The target is a MarR-type helix-turn-helix protein from Pararobbsia, possibly one domain of a longer chain. The site lies mainly along its C-terminal helices, where a 94-residue helical minibinder meets a mix of hydrophobic and charged side chains. All structures and outcomes here are computed: they are a model's predictions of binding, with no measurement behind them.

Target sequence: MADRLMRTETAQCLARESLNEEQYRILLSFDGPRQHTFKELRDKALTNVATLAMNVDRLDERKLVNKMRDPSHKRRTYASITDEGRALVDRVQHDVERAHTEVERAFGTSNASMLKNLLVEFVRVGEVAH

Starting binder: SSRRQQTLIQLANNIKAALTMIPPSSFGFLLERYLLIALDELDKTGSKSQEAKDKRKFLEDMLALSRKIQASDDEKEQMEYANQIVSLVKEAAN

Predicted starting complex, target first:
């Protein structure tokens, strides 16, 4: 029952790290350890200003990101992912790959392969004129 | 074309089988991951044709539904989204 209430495999992996999917999307938006503007993060995470600001504060409290305000541009806020934040993302990604393999096995490796191949074939049909 | 139609008929049949064998949430998770592969393959073609745009819309519509399945914690709602995926594939086959 409890597992069925939280049915996304990704969400279950995230719950073990006390993350929701929006927080995860924000963490995935960082391109390396450099500073990122809130505009960059908002655009990549497909979220709004208020939601981004709230989640960045929560992630900063957990030391998964560092929030910084530019002292020379008071309205500019930056964030960077910490080593701990990167390690957490890596753990989630590993768990997600395990979940993927388990679902493939449950469906049957042959059946799963066919699903993937049919989608790729659909893309390729009609690529050559004639 | 006949090849396109055959591919879509087989796709619909494979999806229907998945929905009898694994939970809708597991199906949504699996399908999302394969759709991202297919979208990447479409991007690699570089085509700007109307056919490529139609394929992209089809794949993106499936992707959105697969994500709605995963976001739902109601089995009835999950199955409704999964059935919409089946319908979308069947309509494309016509």
């Amino acid at each position: 029952m409890a597992d069925r209430l939280m049915r996304t495999e990704t969400a279950q992996c995230l719950a073990r790290e006390s993350l929701n999917e929006e927080q995860y999307r924000i963490l995935l938006s960082f391109d390396g350890p450099r500073q990122h503007t809130f505009k960059e993060l908002r655009d990549k995470a497909l979220t709004n200003v208020a939601t981004l600001a709230m989640n960045v504060d929560r992630l900063d409290e957990r030391k998964l990101v560092n929030k910084m305000r530019d002292p020379s541009h008071k309205r500019r806020t930056y964030a960077s992912i910490t080593d701990e934040g990167r390690a957490l993302v890596d753990r989630v990604q590993h768990d997600v790959e395990r979940a993927h393999t388990e679902v493939e096995r449950a469906f049957g490796t042959s059946n799963a392969s066919m699903l993937k191949n049919l989608l790729v074939e659909f893309v390729r049909v009609g690529e050559v004129a004639h | 074309s006949s090849r396109r139609q055959q591919t879509l008929i087989q796709l619909a049949n494979n999806i229907k089988a998945a929905l009898t064998m694994i939970p809708p949430s597991s199906f949504g998770f699996l399908l999302e991951r394969y759709l991202l592969i297919a979208l990447d393959e479409l991007d690699k073609t570089g085509s700007k044709s109307q056919e490529a745009k139609d394929k992209r819309k089809f794949l993106e519509d499936m992707l959105a539904l697969s994500r709605k399945i995963q976001a739902s914690d109601d089995e009835k709602e999950q199955m409704e989204y999964a059935n919409q995926i089946v319908s979308l594939v069947k309509e494309a086959a016509n």

Each mutant is built on the current lead, initially this starting binder, and compared with it.

The first mutant changes threonine 45 to alanine, at a spot in the binder's second helix that rests against the target's Glu127. The substitution is predicted to be harmless. Alanine makes no steady contact, so this one seems dispensable. The lead stays as it is.

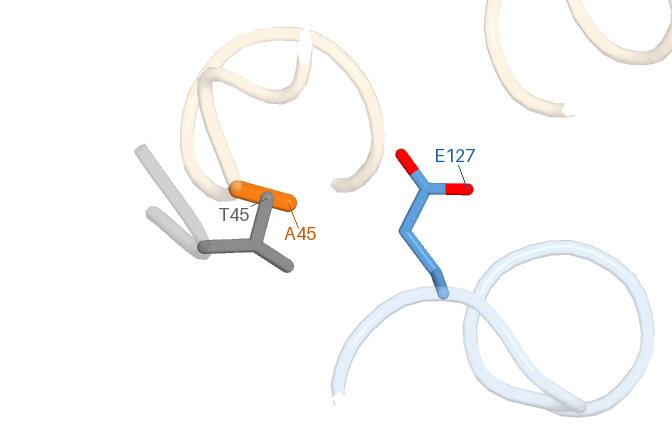
Threonine 45 to alanine beside the target's Glu127, with the old side chain gray, the new one orange and target residues blue. These views use one predicted model apiece and draw its polar contacts as dashes; the description keeps to bonds found in a majority of the models.

In the first helix, arginine 3 to serine replaces a residue that forms a salt bridge with the target's Glu121 and leans on Val125. Predicted binding is about the same, and the lead stands. Serine only grazes Val125, which suggests that a salt bridge so near the chain's end adds little.

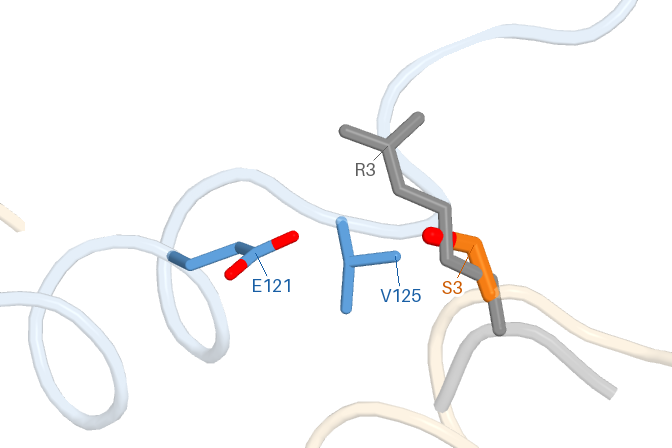
Arginine 3 to serine, with the target's Glu121 and Val125.

Threonine 7 to valine comes paired with glutamine 78 to tyrosine. The threonine sits against the target's Leu118, Glu121 and Phe122, while the glutamine has no stable contact. The pair is predicted to be tolerated but is not kept. Valine, similar in shape to threonine, touches the same residues, and the tyrosine finds no steady partner.

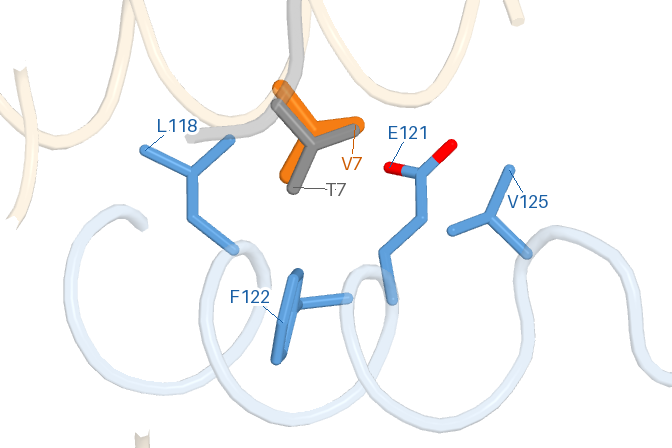
Threonine 7 to valine, with the target's Leu118, Glu121, Phe122 and Val125.

Phenylalanine 29 to aspartate alters a second-helix residue that lies against the target's Glu9, Val96, Ala99, His100 and Val103. The modelled interface improves, and this becomes the current lead. Aspartate hydrogen-bonds to the target's Thr8, though it also sits near the like-charged Glu21. Elsewhere, the binder's Leu30 gains the target's Phe107 and Leu115, and its Glu32 reaches Arg25. Removing the bulky ring may let the helix settle more snugly.

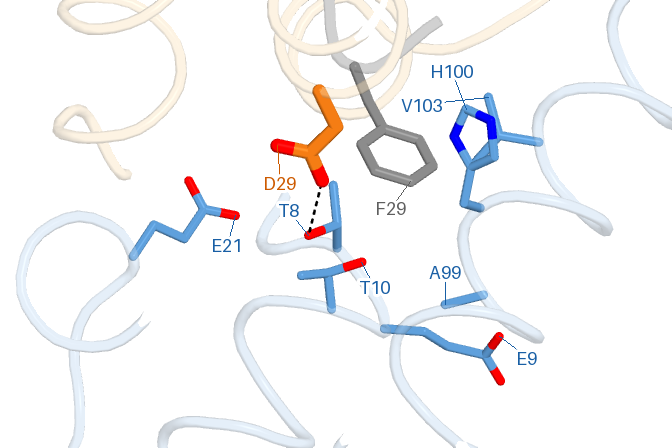
Phenylalanine 29 to aspartate, with target residues including Thr8, Glu9, Glu21, His100 and Val103.

The next mutant combines isoleucine 22 to tyrosine, in a loop touching the target's Ala106 and Phe107, with alanine 38 to isoleucine, over the target's Leu119. It comes out far behind in the prediction. Both larger residues add contacts: tyrosine hydrogen-bonds to the Phe107 backbone, and isoleucine reaches Val120 and Val123. But the binder's Asn14 and Met21 lose Phe107, so added bulk may be displacing neighbors.

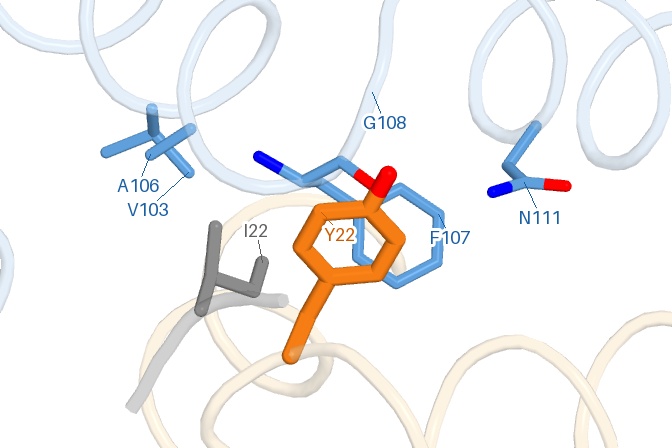
Isoleucine 22 to tyrosine, with the target's Val103, Ala106, Phe107, Gly108 and Asn111.

Alanine 18 to glycine is tried with glutamate 41 to aspartate. The alanine touches the target's Phe107, and the glutamate touches Val120 and pairs with Arg124. Together they are predicted to weaken binding. Aspartate keeps the salt bridge but loses Val120, while glycine hardly reaches Phe107 and may loosen its helix. Either shortening could be responsible.

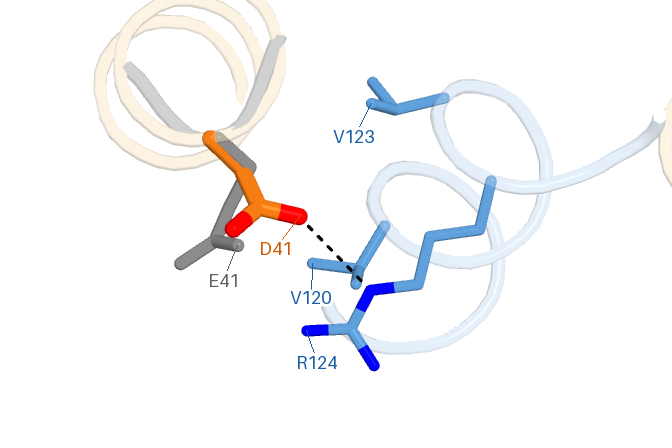
Glutamate 41 to aspartate, with the target's Val120, Val123 and Arg124.

Leucine 11 to arginine and leucine 39 to isoleucine change residues that lie on the target's Leu118 and Leu119, and on its Leu46, respectively. The modelled interface deteriorates sharply. Isoleucine retains Leu46, but arginine leaves both leucines for Met114 and a salt bridge with Glu121. A charge in this hydrophobic patch is the likelier problem, though it is not tested alone.

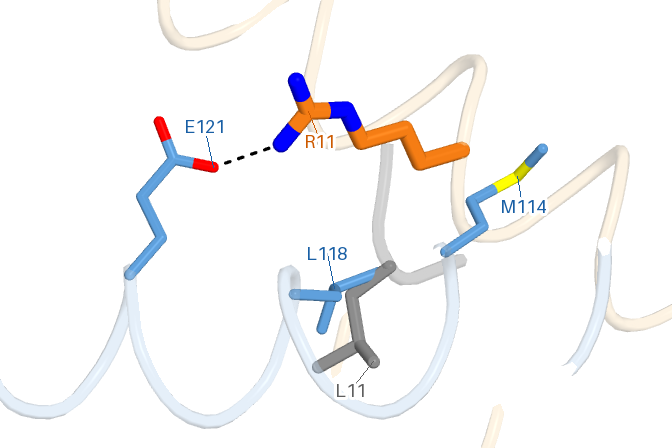
Leucine 11 to arginine, with the old binder overlaid on the new pose and the target's Met114, Leu118 and Glu121.

Arginine 33 to glutamate and glutamate 41 to leucine each replace a salt-bridging residue. The arginine pairs with the target's Glu97 and rests on His100, and the glutamate pairs with Arg124. The combination is predicted to be very damaging. The new glutamate has no steady contact, plausibly because Glu97 repels it, and the leucine touches only Val120. Both bridges vanish together, so their separate costs are unclear.

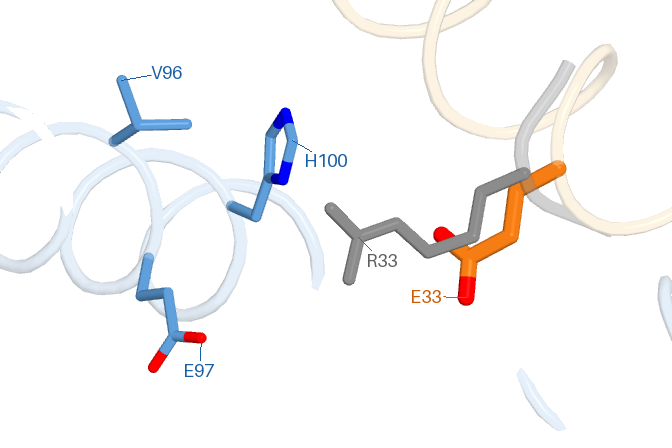
Arginine 33 to glutamate, with the target's Val96, Glu97 and His100.

Isoleucine 22 to tyrosine now appears alone, at the loop position against the target's Ala106 and Phe107. It is predicted to weaken binding greatly. Tyrosine touches only Phe107, the binder's Asn14 and Met21 again lose that ring, and Asn14 also loses its hydrogen bond to the target's Asn111. This substitution could account for the earlier pair's result, probably by crowding the area.

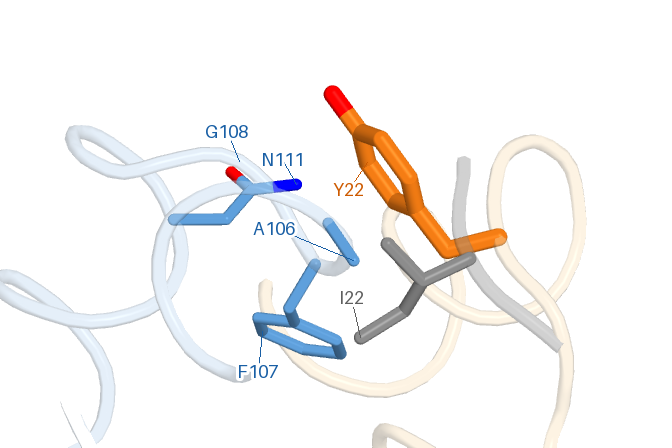
Isoleucine 22 to tyrosine, with the old binder overlaid on the new pose and the target's Ala106, Phe107, Gly108 and Asn111.

Two second-helix neighbors change together: leucine 35 to valine, on the target's Leu119, and leucine 36 to tyrosine, on its Leu46. This mutant comes out ahead in the prediction and becomes the current lead. Valine holds Leu119, which the binder's Met62 now touches too. Tyrosine keeps Leu46, extends to Lys44 and hydrogen-bonds to its backbone. The longer reach and the repacking around Leu119 are both plausible explanations.

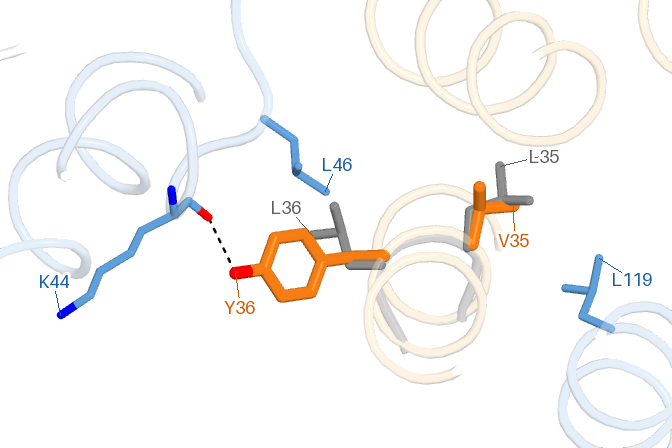
Leucine 36 to tyrosine and leucine 35 to valine, with the target's Lys44, Leu46 and Leu119.

Arginine 33 to glutamine, at the contact with the target's Glu97 and His100, is joined by methionine 62 to arginine, in the third helix over the target's Leu119. The pair is predicted to be severely harmful. The model cannot place this binder with confidence, so no new contacts can be trusted. Losing a salt bridge while putting a charge beside a leucine might explain it.

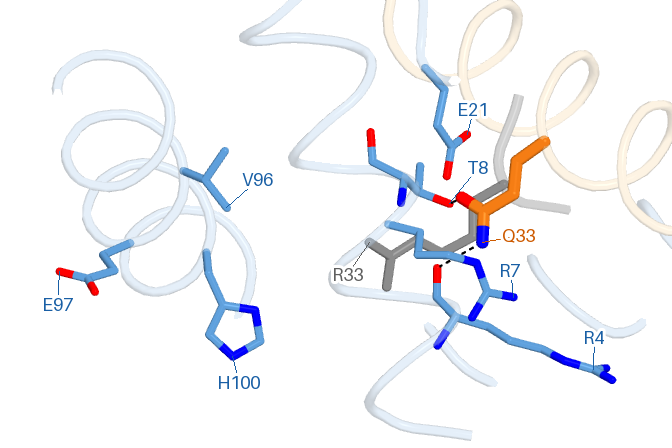
Arginine 33 to glutamine, with target residues including Val96, Glu97 and His100.

Aspartate 73 to asparagine changes a loop residue that brushes the target's Met6 and Arg7, and glutamate 75 to arginine changes a fourth-helix residue on Met6. The modelled interface deteriorates. Local contacts hardly change, although the binder's Asp29 loses the target's Thr8. Extra positive charge near Arg7 may be unwelcome, but the contacts offer no clear explanation.

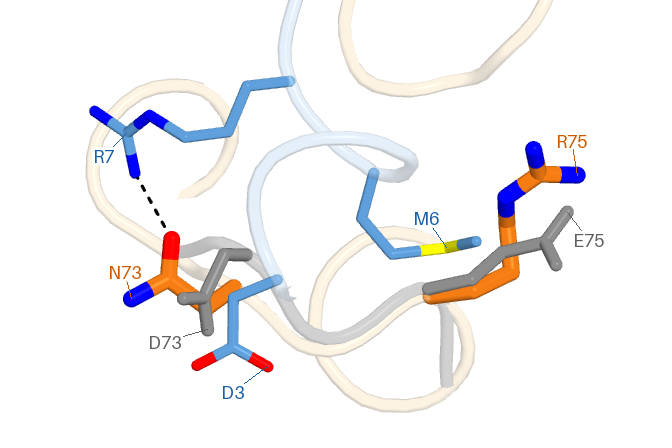
Aspartate 73 to asparagine and glutamate 75 to arginine, with the target's Asp3, Met6 and Arg7.

Asparagine 14 to glutamate accompanies another try of arginine 33 to glutamine. The asparagine touches the target's Phe107 and Leu115 and hydrogen-bonds to the Asn111 backbone, while the arginine holds Glu97 and His100. The result is predicted to be harmful. Glutamate, unable to donate that hydrogen bond, shifts to Met114 and Leu118. Glutamine hydrogen-bonds to His100 but has no charge to offer Glu97. Both losses may contribute.

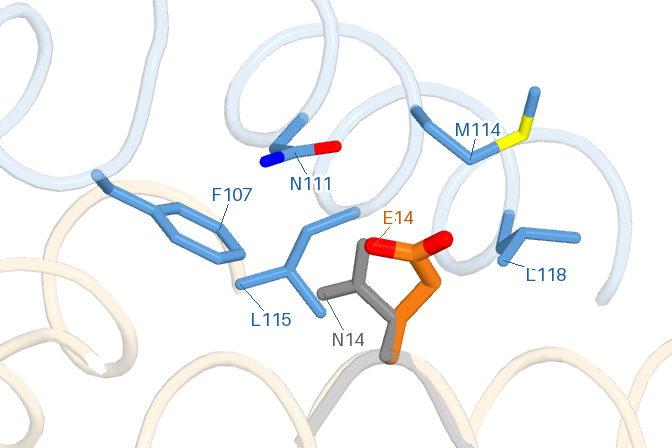
Asparagine 14 to glutamate, with the target's Phe107, Asn111, Met114, Leu115 and Leu118.

Serine 26 to tyrosine and leucine 30 to isoleucine alter two residues on the target's Val103, with the leucine also touching Phe107 and Leu115. Predicted binding weakens markedly. Tyrosine spreads to Thr8 and Ala106, while isoleucine trades Phe107 and Leu115 for Glu104 and Ala112. The large ring or the differently branched side chain may upset a close fit.

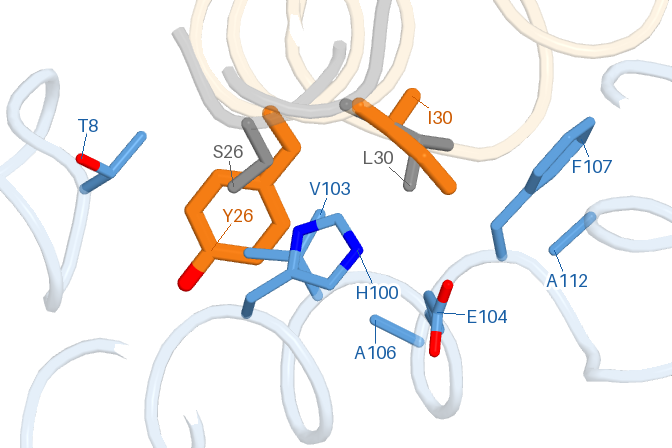
Leucine 30 to isoleucine and serine 26 to tyrosine, with target residues including Thr8, Val103, Ala106, Phe107 and Ala112.

Isoleucine 15 to tryptophan changes a residue that just grazes the target's Leu115. With it comes glutamine 70 to arginine, at a position that touches the target's Glu21 and hydrogen-bonds to Arg25. This mutant falls far behind in the prediction. Tryptophan reaches Leu115, and arginine pairs with Glu21 but sits close to the positive Arg25. Crowding, repulsion or both could outweigh the new contacts.

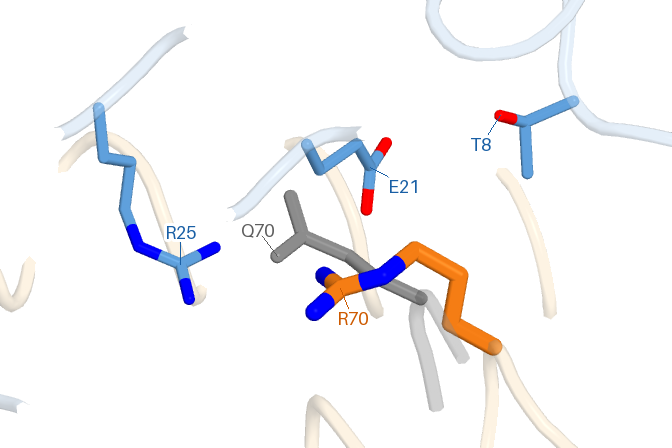
Glutamine 70 to arginine, with the target's Thr8, Glu21 and Arg25.

Isoleucine 22 to valine revisits the loop against the target's Ala106 and Phe107. It is predicted to be tolerated, and the lead is unchanged. Valine keeps both contacts. Set beside the tyrosine result, this suggests that the position suits a compact, branched side chain.

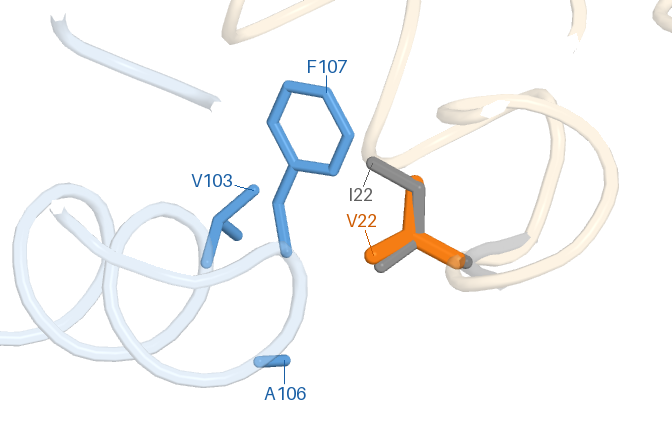
Isoleucine 22 to valine, with the target's Val103, Ala106 and Phe107.

Leucine 8 to glutamate introduces a charge at a first-helix position touching the target's Phe122. The prediction comes out about level, so the lead stays. Glutamate still rests on the ring, perhaps using its hydrocarbon stem while leaving the charge in water.

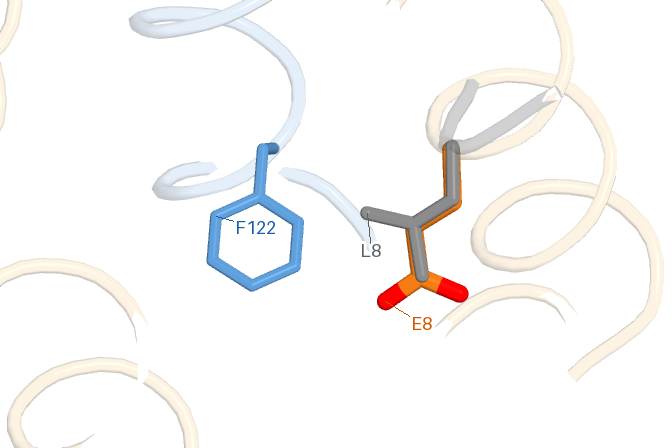
Leucine 8 to glutamate beside the target's Phe122.

Valine 35 to glycine, over the target's Leu119, is combined with glutamate 51 to phenylalanine, which changes a residue only brushing the target's Val125 and Gly126. The pair is predicted to be highly damaging. Glycine scarcely touches Leu119, and phenylalanine merely skims Glu127. A cavity and a less stable helix at position 35 seem the likelier cause, though an exposed ring may contribute.

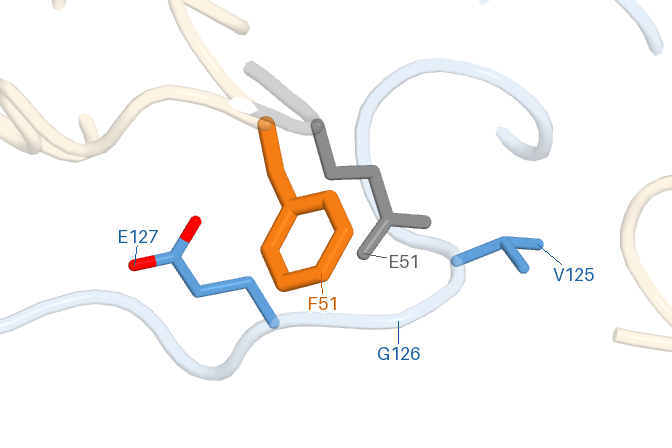
Glutamate 51 to phenylalanine, with the target's Val125, Gly126 and Glu127.

Arginine 33 to histidine changes only the residue that pairs with the target's Glu97 and lies on His100. The modelled interface deteriorates badly. Histidine retains His100 but loses the salt bridge, and the binder's Leu30 slips off the target's Phe107 and Leu115. Every mutant lacking this arginine falls behind, and this single substitution suggests that its reach and charge matter in themselves.

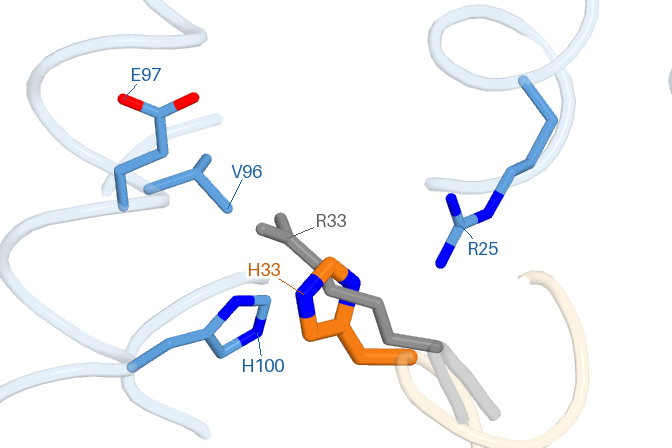
Arginine 33 to histidine, with the target's Arg25, Val96, Glu97 and His100.

The best design overall carries phenylalanine 29 to aspartate, leucine 35 to valine and leucine 36 to tyrosine. It comes out far ahead of the starting binder in the prediction, with a confidently modelled interface.

Final binder: SSRRQQTLIQLANNIKAALTMIPPSSFGDLLERYVYIALDELDKTGSKSQEAKDKRKFLEDMLALSRKIQASDDEKEQMEYANQIVSLVKEAAN

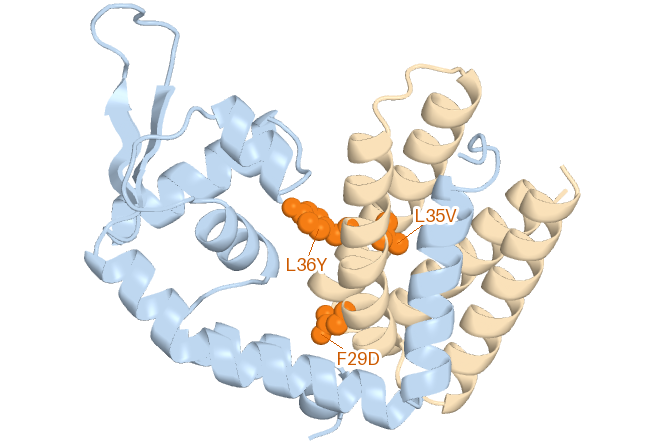
The final complex, with the target pale blue, the binder pale orange and the side chains that differ from the start as orange spheres.

The predictions favor a closely fitted hydrophobic surface over the target's Phe107, Leu115, Leu118, Leu119 and Phe122. The binder supplies it with Leu11, Ala18, Leu30, Val35 and Met62, among others, and with isoleucine or valine at position 22. Around that core they favor the binder's Arg33 facing the target's Glu97, and aspartate over phenylalanine at position 29, near the target's Thr8. Evidence from paired substitutions, which is less certain, also supports the binder's Tyr36 against the target's Lys44 and Leu46, its Asn14 at the Asn111 backbone, and its Glu41 opposite Arg124.

Binder positions 3, 7, 8 and 45 accept the substitutions tried without a predicted gain. The clearest things to avoid are a large ring at position 22 and the loss of Arg33. The paired mutants also caution against extra bulk near the target's Val103 and Leu115, arginine over its Leu118 and Leu119, and glycine at helical contact positions.